A minibinder against a Microbacterium metalloprotease

The target was a zinc-dependent metalloprotease family protein from Microbacterium, possibly a single domain of it.

Target sequence: MPELTINRILVGAERFTAADRQNTADAIGVMRQIFLGIGLHLRIELFRMSVAEAGRFVHITGFADVVALTHRVQAGPVGTIDMFVVRTMSGTGVGWSPIGGPCDKSTKGATGVAVSLIGANAAFRGNTFAHEVGHYLGLSHASCSDPALTTNFIRGGGCSSEANVGISPAQASAMLAHCSIRP

The starting design was a minibinder of 71 residues.

Starting sequence: MKDKITKEDLEAIVEFALRNRDAYRSKEGEEAKQKIKQALVKFAENSTDEEREEFLREFDKPLAEILGFSQ

All structures and outcomes described here were predicted by computation, and none was measured in an experiment.

The binder met the target with its second and third helices and its C-terminal tail. In helix 2, binder K37, L40, V41 and A44 lay along the target helix that runs from F63 to H71. At the start of helix 3, binder D49 formed a salt bridge with target R56, while binder R52 paired with target D65 and hydrogen-bonded to target T61. Farther along, binder D60, A64, L67 and F69 gathered around target F63. The tail made backbone hydrogen bonds with target S97 and I99 and ended near target H131, H135 and H141.

Every substitution below was in the binder. Each mutant was made from the best design up to that point, called the working design, and was compared with it.

1. R52F ranked far worse than the starting design. The arginine in helix 3 had packed against target R56 and T61, hydrogen-bonded to T61 and formed a salt bridge with target D65. The mutant could not be placed on the target with confidence, so its contacts were unknown. Phenylalanine can make neither polar interaction, and their loss probably outweighed any relief from removing a positive charge beside target R56.

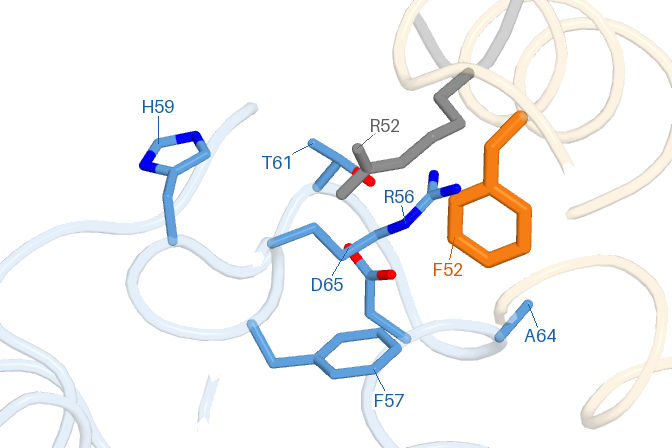
R52F is shown with target R56, F57, H59, T61, A64 and D65, with the old side chain in gray, the new one in orange and the target residues in blue. These views use one predicted model apiece and draw its polar contacts as dashes; only those that persist from model to model count as bonds in the text.

2. D49Q and D60W, both in helix 3, were together predicted to be very harmful. Q49 rested against target T61 in place of the salt bridge to target R56. W60 lay against target W96, but gave up the aspartate's packing on target G62 and F63 and its hydrogen bond to the F63 backbone. Helix 2 also lost contacts with target F57 and A64. Both substitutions removed a carboxylate that had a partner, and either could have caused the drop.

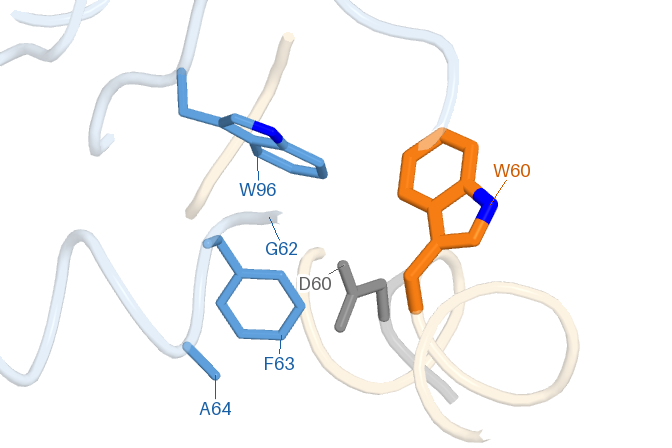
D60W is shown with target G62, F63, A64 and W96.

3. A44L was expected to hurt. This helix 2 residue kept its backbone hydrogen bond to target R56 and its contact with target A64, but no longer touched target F57. Binder E45 also lost F57, binder L40 lost target V67, and binder R52 lost its hydrogen bond to target T61. New contacts from helix 3 and the tail did not compensate. The likely reading was that leucine was too large for a spot where the helix approached the target closely.

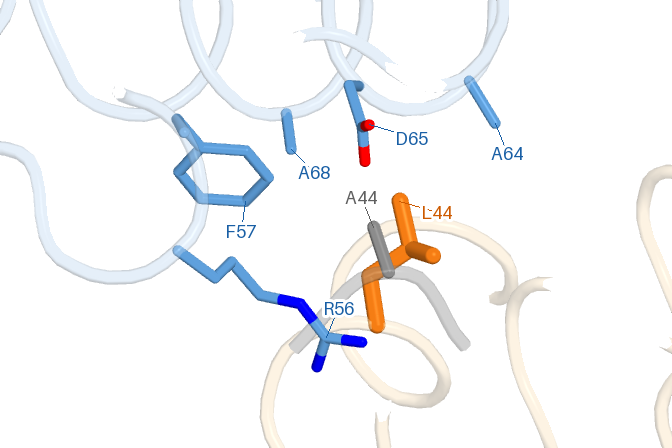
A44L is shown with target R56, F57, A64, D65 and A68.

4. L56S ranked better and became the working design. The leucine in helix 3 had only grazed target T61, G62, S90 and G91, and the serine was similarly loose against target T61, G62 and F63. Binder L63, however, now packed on target F63. A small polar side chain may have let the helix settle closer to this target loop, although the serine's own contacts did not explain the gain.

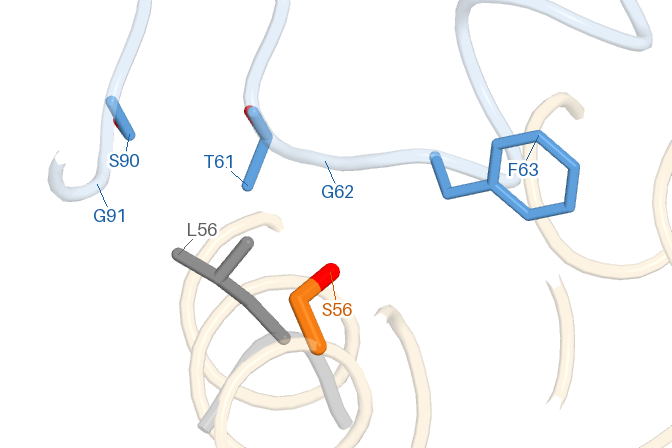
L56S is shown with target T61, G62, F63, S90 and G91.

5. S70T was predicted to be harmless but no improvement, and was not kept. In the tail, threonine preserved the backbone hydrogen bond with target S97 and the packing on target I99 and H135. It lacked the serine's hydrogen bond to H135, which suggested that this bond mattered little as long as a small residue held the backbone in place.

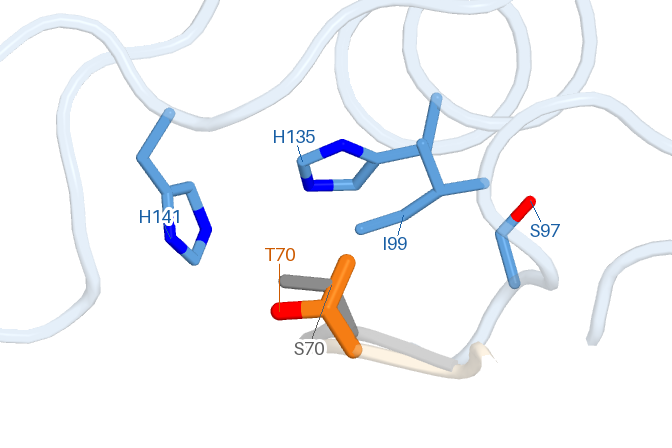
S70T is shown with target S97, I99, H135 and H141.

6. With F69L, the design ranked worse. Leucine touched the same target residues as phenylalanine had (F63, S97, P98 and A110), and binder R52 gained packing on target D65. No lost partner accounted for the result. The broad aromatic ring probably filled the space between target F63 and P98 more completely than a branched aliphatic side chain could.

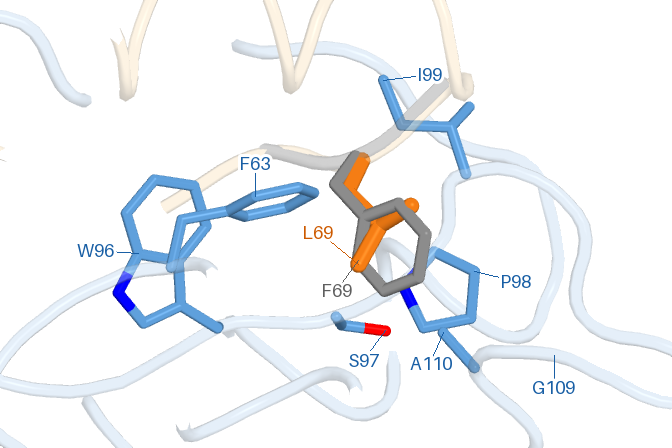
F69L is shown with target F63, W96, S97, P98, I99, G109 and A110.

7. Q38D left the ranking about where it was. The glutamine in helix 2 had no lasting contact with the target, and the aspartate only brushed target H71. Binder Q34 picked up a hydrogen bond to the backbone of target K108, without evident benefit. Position 38 appeared to be peripheral, and the working design kept its glutamine.

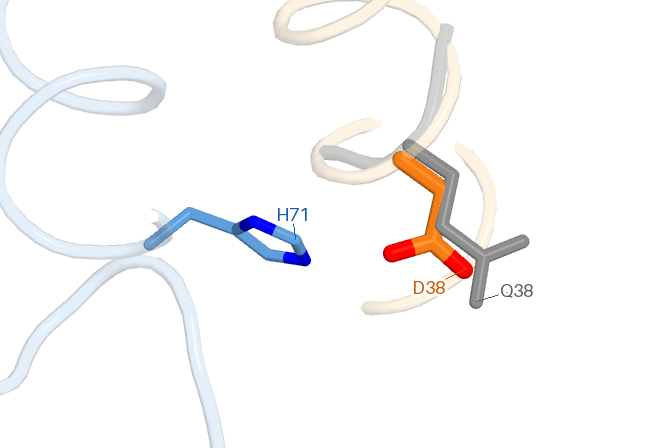
Q38D is shown with target H71.

8. Q71T was expected neither to help nor to hurt, and was set aside. Both versions of the binder's last residue packed on target W96 and hydrogen-bonded to target H131. That bond came from the binder's backbone, which would explain why a shorter side chain served equally well.

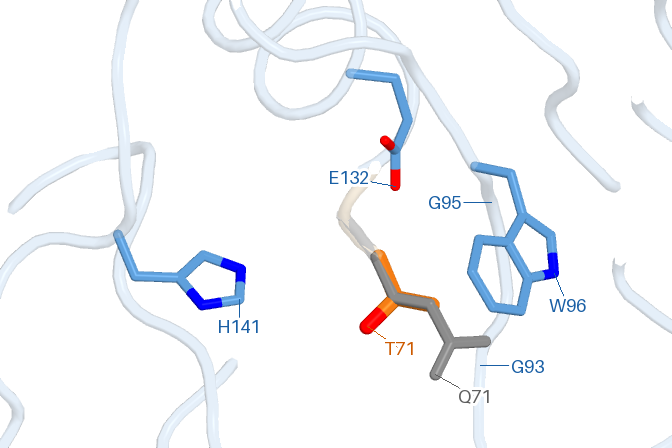
Q71T is shown with target G93, G95, W96, E132 and H141.

9. L40F was predicted to be strongly harmful. The ring still reached the leucine's partners, target F63, A64 and V67, but the surrounding interface changed. Binder V41 lost target V67, binder D49 lost its salt bridge to target R56, and binder R52 stopped packing on target T61. Binder E53 gained a hydrogen bond to target S90. The extra bulk in helix 2 seemed to have shifted the binder off its earlier fit.

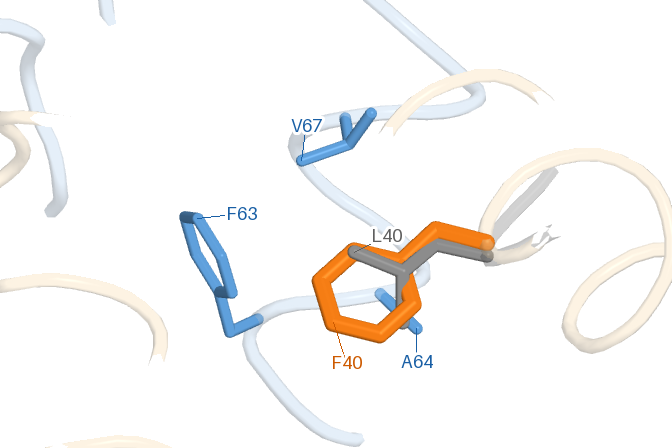
L40F is shown with target F63, A64 and V67.

10. The L63R mutant ranked far worse. Leucine in helix 3 had packed on target F63, whereas arginine hardly reached it. Binder D60 lost its contact with target G62 and its hydrogen bond to the F63 backbone, and binder R52 traded its hydrogen bond with target T61 for one to the backbone of target H59. New contacts from binder E53 and F55 did not make up for this. A charged side chain was probably ill suited to the nonpolar cluster around target F63.

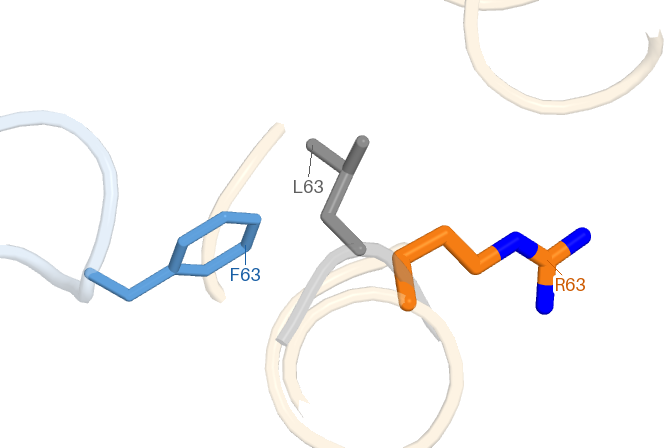
L63R is shown with target F63.

11. F43G with N46V was expected to hurt badly. In helix 2, F43 had been in marginal contact with target A64, and N46 with target R56. Neither replacement held a contact, and binder E45 lost its backbone hydrogen bond to R56. These small changes hardly explained so large a drop. Glycine and valine both favor helices poorly, and removing the ring may have hollowed the binder's core, but the two substitutions were not separated.

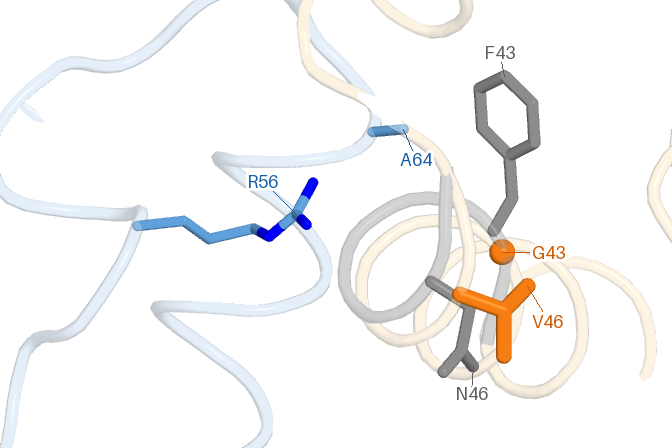
N46V and F43G are shown with target R56 and A64.

12. S47L and S70Q together ranked worse. L47, in the loop between helices 2 and 3, kept the backbone hydrogen bond to target R56. Q70 kept its backbone pairing with target S97 and its packing on target I99 and H135. It lost the hydrogen bond to H135, but reached target H141 and bonded to its backbone. Binder E53 and Q71 also gained hydrogen bonds, so the contacts gave no clear reason for the decline. Either larger side chain might have strained its loop.

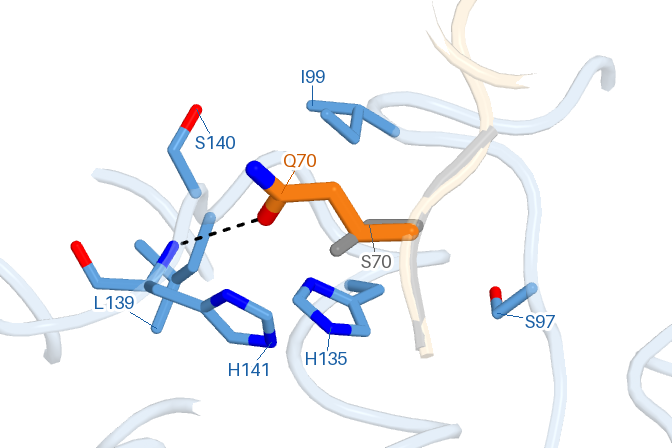
S70Q is shown with target S97, I99, H135, L139, S140 and H141.

13. Q34K plus I36L was predicted to be helpful, and both were carried into the working design. In helix 2, Q34 had lightly touched target K108, while K34, I36 and L36 had no persistent target contact. Nearby, binder K37 gained a hydrogen bond to the K108 backbone. The benefit was probably indirect, perhaps through a better-formed helix, since leucine favors helices more than isoleucine does. Neither substitution could be credited alone.

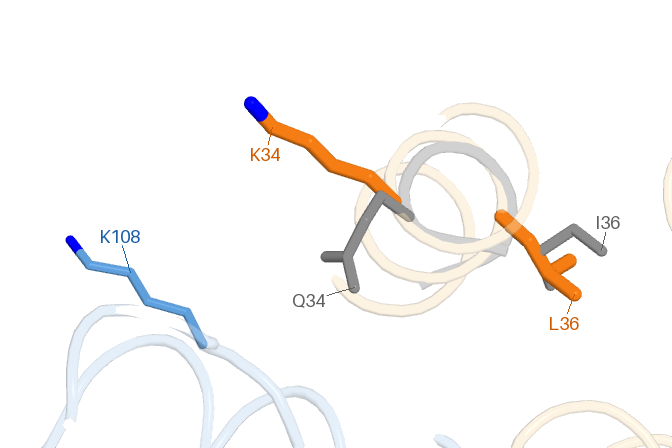
Q34K and I36L are shown with target K108.

14. K37L ranked about level with the working design and was not adopted. Leucine kept the packing on target V67, but lost target G109 and the hydrogen bond to the K108 backbone. Binder E45 and D49 lost their bonds to target R56, and binder A64 lost target F63. The contacts did not explain why these losses cost so little, but the result argued against the K108 bond being essential.

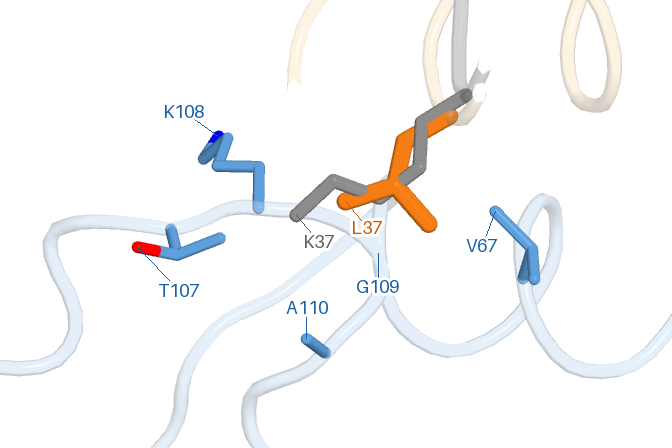
K37L is shown with target V67, T107, K108, G109 and A110.

15. V41A and A64V were predicted to be harmless as a pair, with no gain to carry forward. In helix 2, A41 still touched target A68 and H71 but no longer target V67. In helix 3, V64 kept the alanine's contacts with target F63 and W96. Binder E45 gained a salt bridge with target R72, while binder K37 lost its bond to target K108 and binder D60 lost target G62. Both positions seemed to accept small nonpolar residues, though opposing effects could have cancelled.

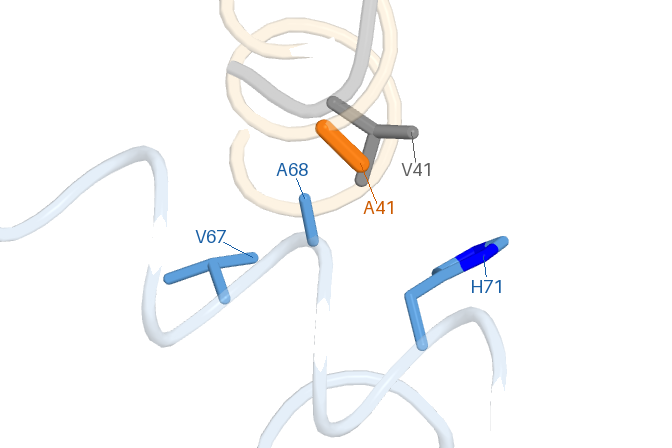
V41A is shown with target V67, A68 and H71.

16. The combination of E53R and D60N, in helix 3, was expected to hurt. E53 had packed on target T61, and R53 made no stable contact. N60 kept the aspartate's packing on target G62, F63 and W96 and its hydrogen bond to the F63 backbone. The lost T61 contact might have been responsible. So might the lost charge at position 60, since a carboxylate generally accepts a backbone hydrogen bond more strongly than an amide does.

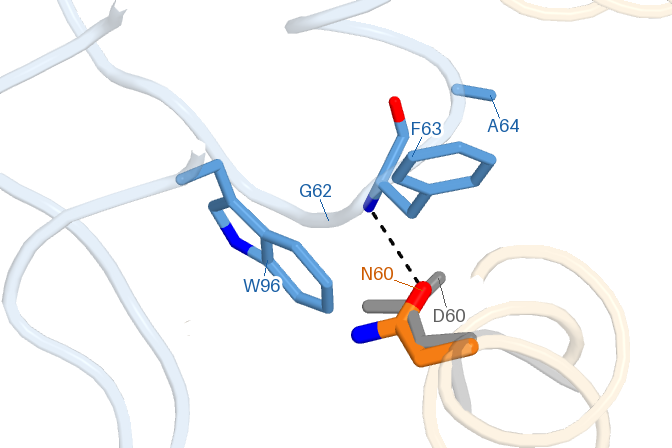
D60N is shown with target G62, F63, A64 and W96.

17. S56E with S70N ranked far worse and was discarded. E56 packed on target G62, where serine had only skimmed the loop. N70 retained the backbone pairing with target S97 and the packing on target I99 and H135, and added target H141, but lacked the hydrogen bond to H135. Elsewhere, binder K37, D49 and R52 lost their bonds to target K108, R56 and T61, respectively. Both substitutions enlarged a serine, and crowding at either site could have displaced the binder.

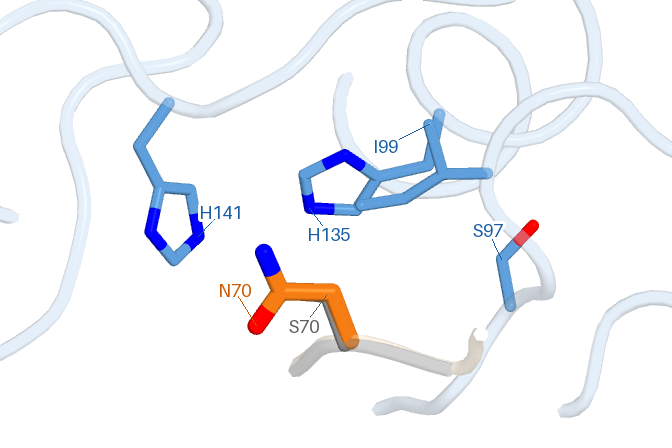
S70N is shown with target S97, I99, H135 and H141.

The best design overall was the working design from mutant 13, carrying Q34K, I36L and L56S. It ranked far better than the starting design, and its interface was predicted with confidence.

Final sequence: MKDKITKEDLEAIVEFALRNRDAYRSKEGEEAKKKLKQALVKFAENSTDEEREEFSREFDKPLAEILGFSQ

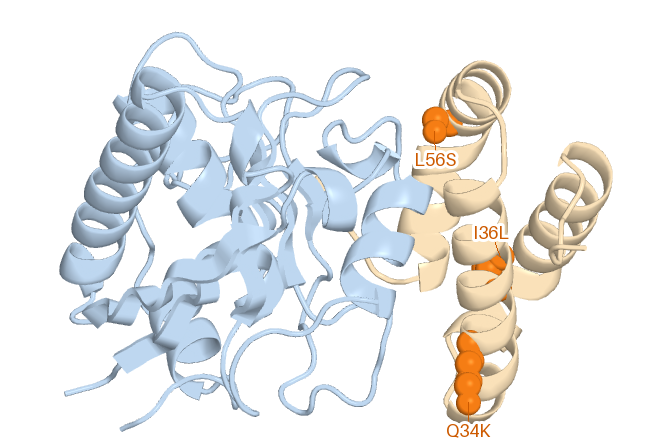
The whole final complex is shown with the target in pale blue, the binder in pale orange and the side chains that differ from the start as orange spheres.

For this target, the predictions favored a nonpolar cluster around target F63, with leucine rather than arginine at binder position 63 and phenylalanine rather than leucine at 69, supported by binder A64 and L67. Along the target helix bearing A64 and V67, they favored a close fit, with leucine at binder position 40 and alanine at 44. Larger side chains at either position ranked worse.

Among polar contacts, the clearest preference was for binder R52, facing target T61 and D65. The predictions also supported keeping binder D49 opposite target R56, E53 at target T61 and D60 at the target F63 backbone, along with F43 and N46 in helix 2, although these were changed only in pairs. The tail lay against target S97 and I99 through its backbone, and serine or threonine suited position 70. Serine was also favored at binder position 56, while 37, 38 and 71 accepted the alternatives tried. The changes to avoid were added bulk where the surfaces already met, positive charge at binder position 63, and removal of charged side chains that had partners on the target near R56 and D65.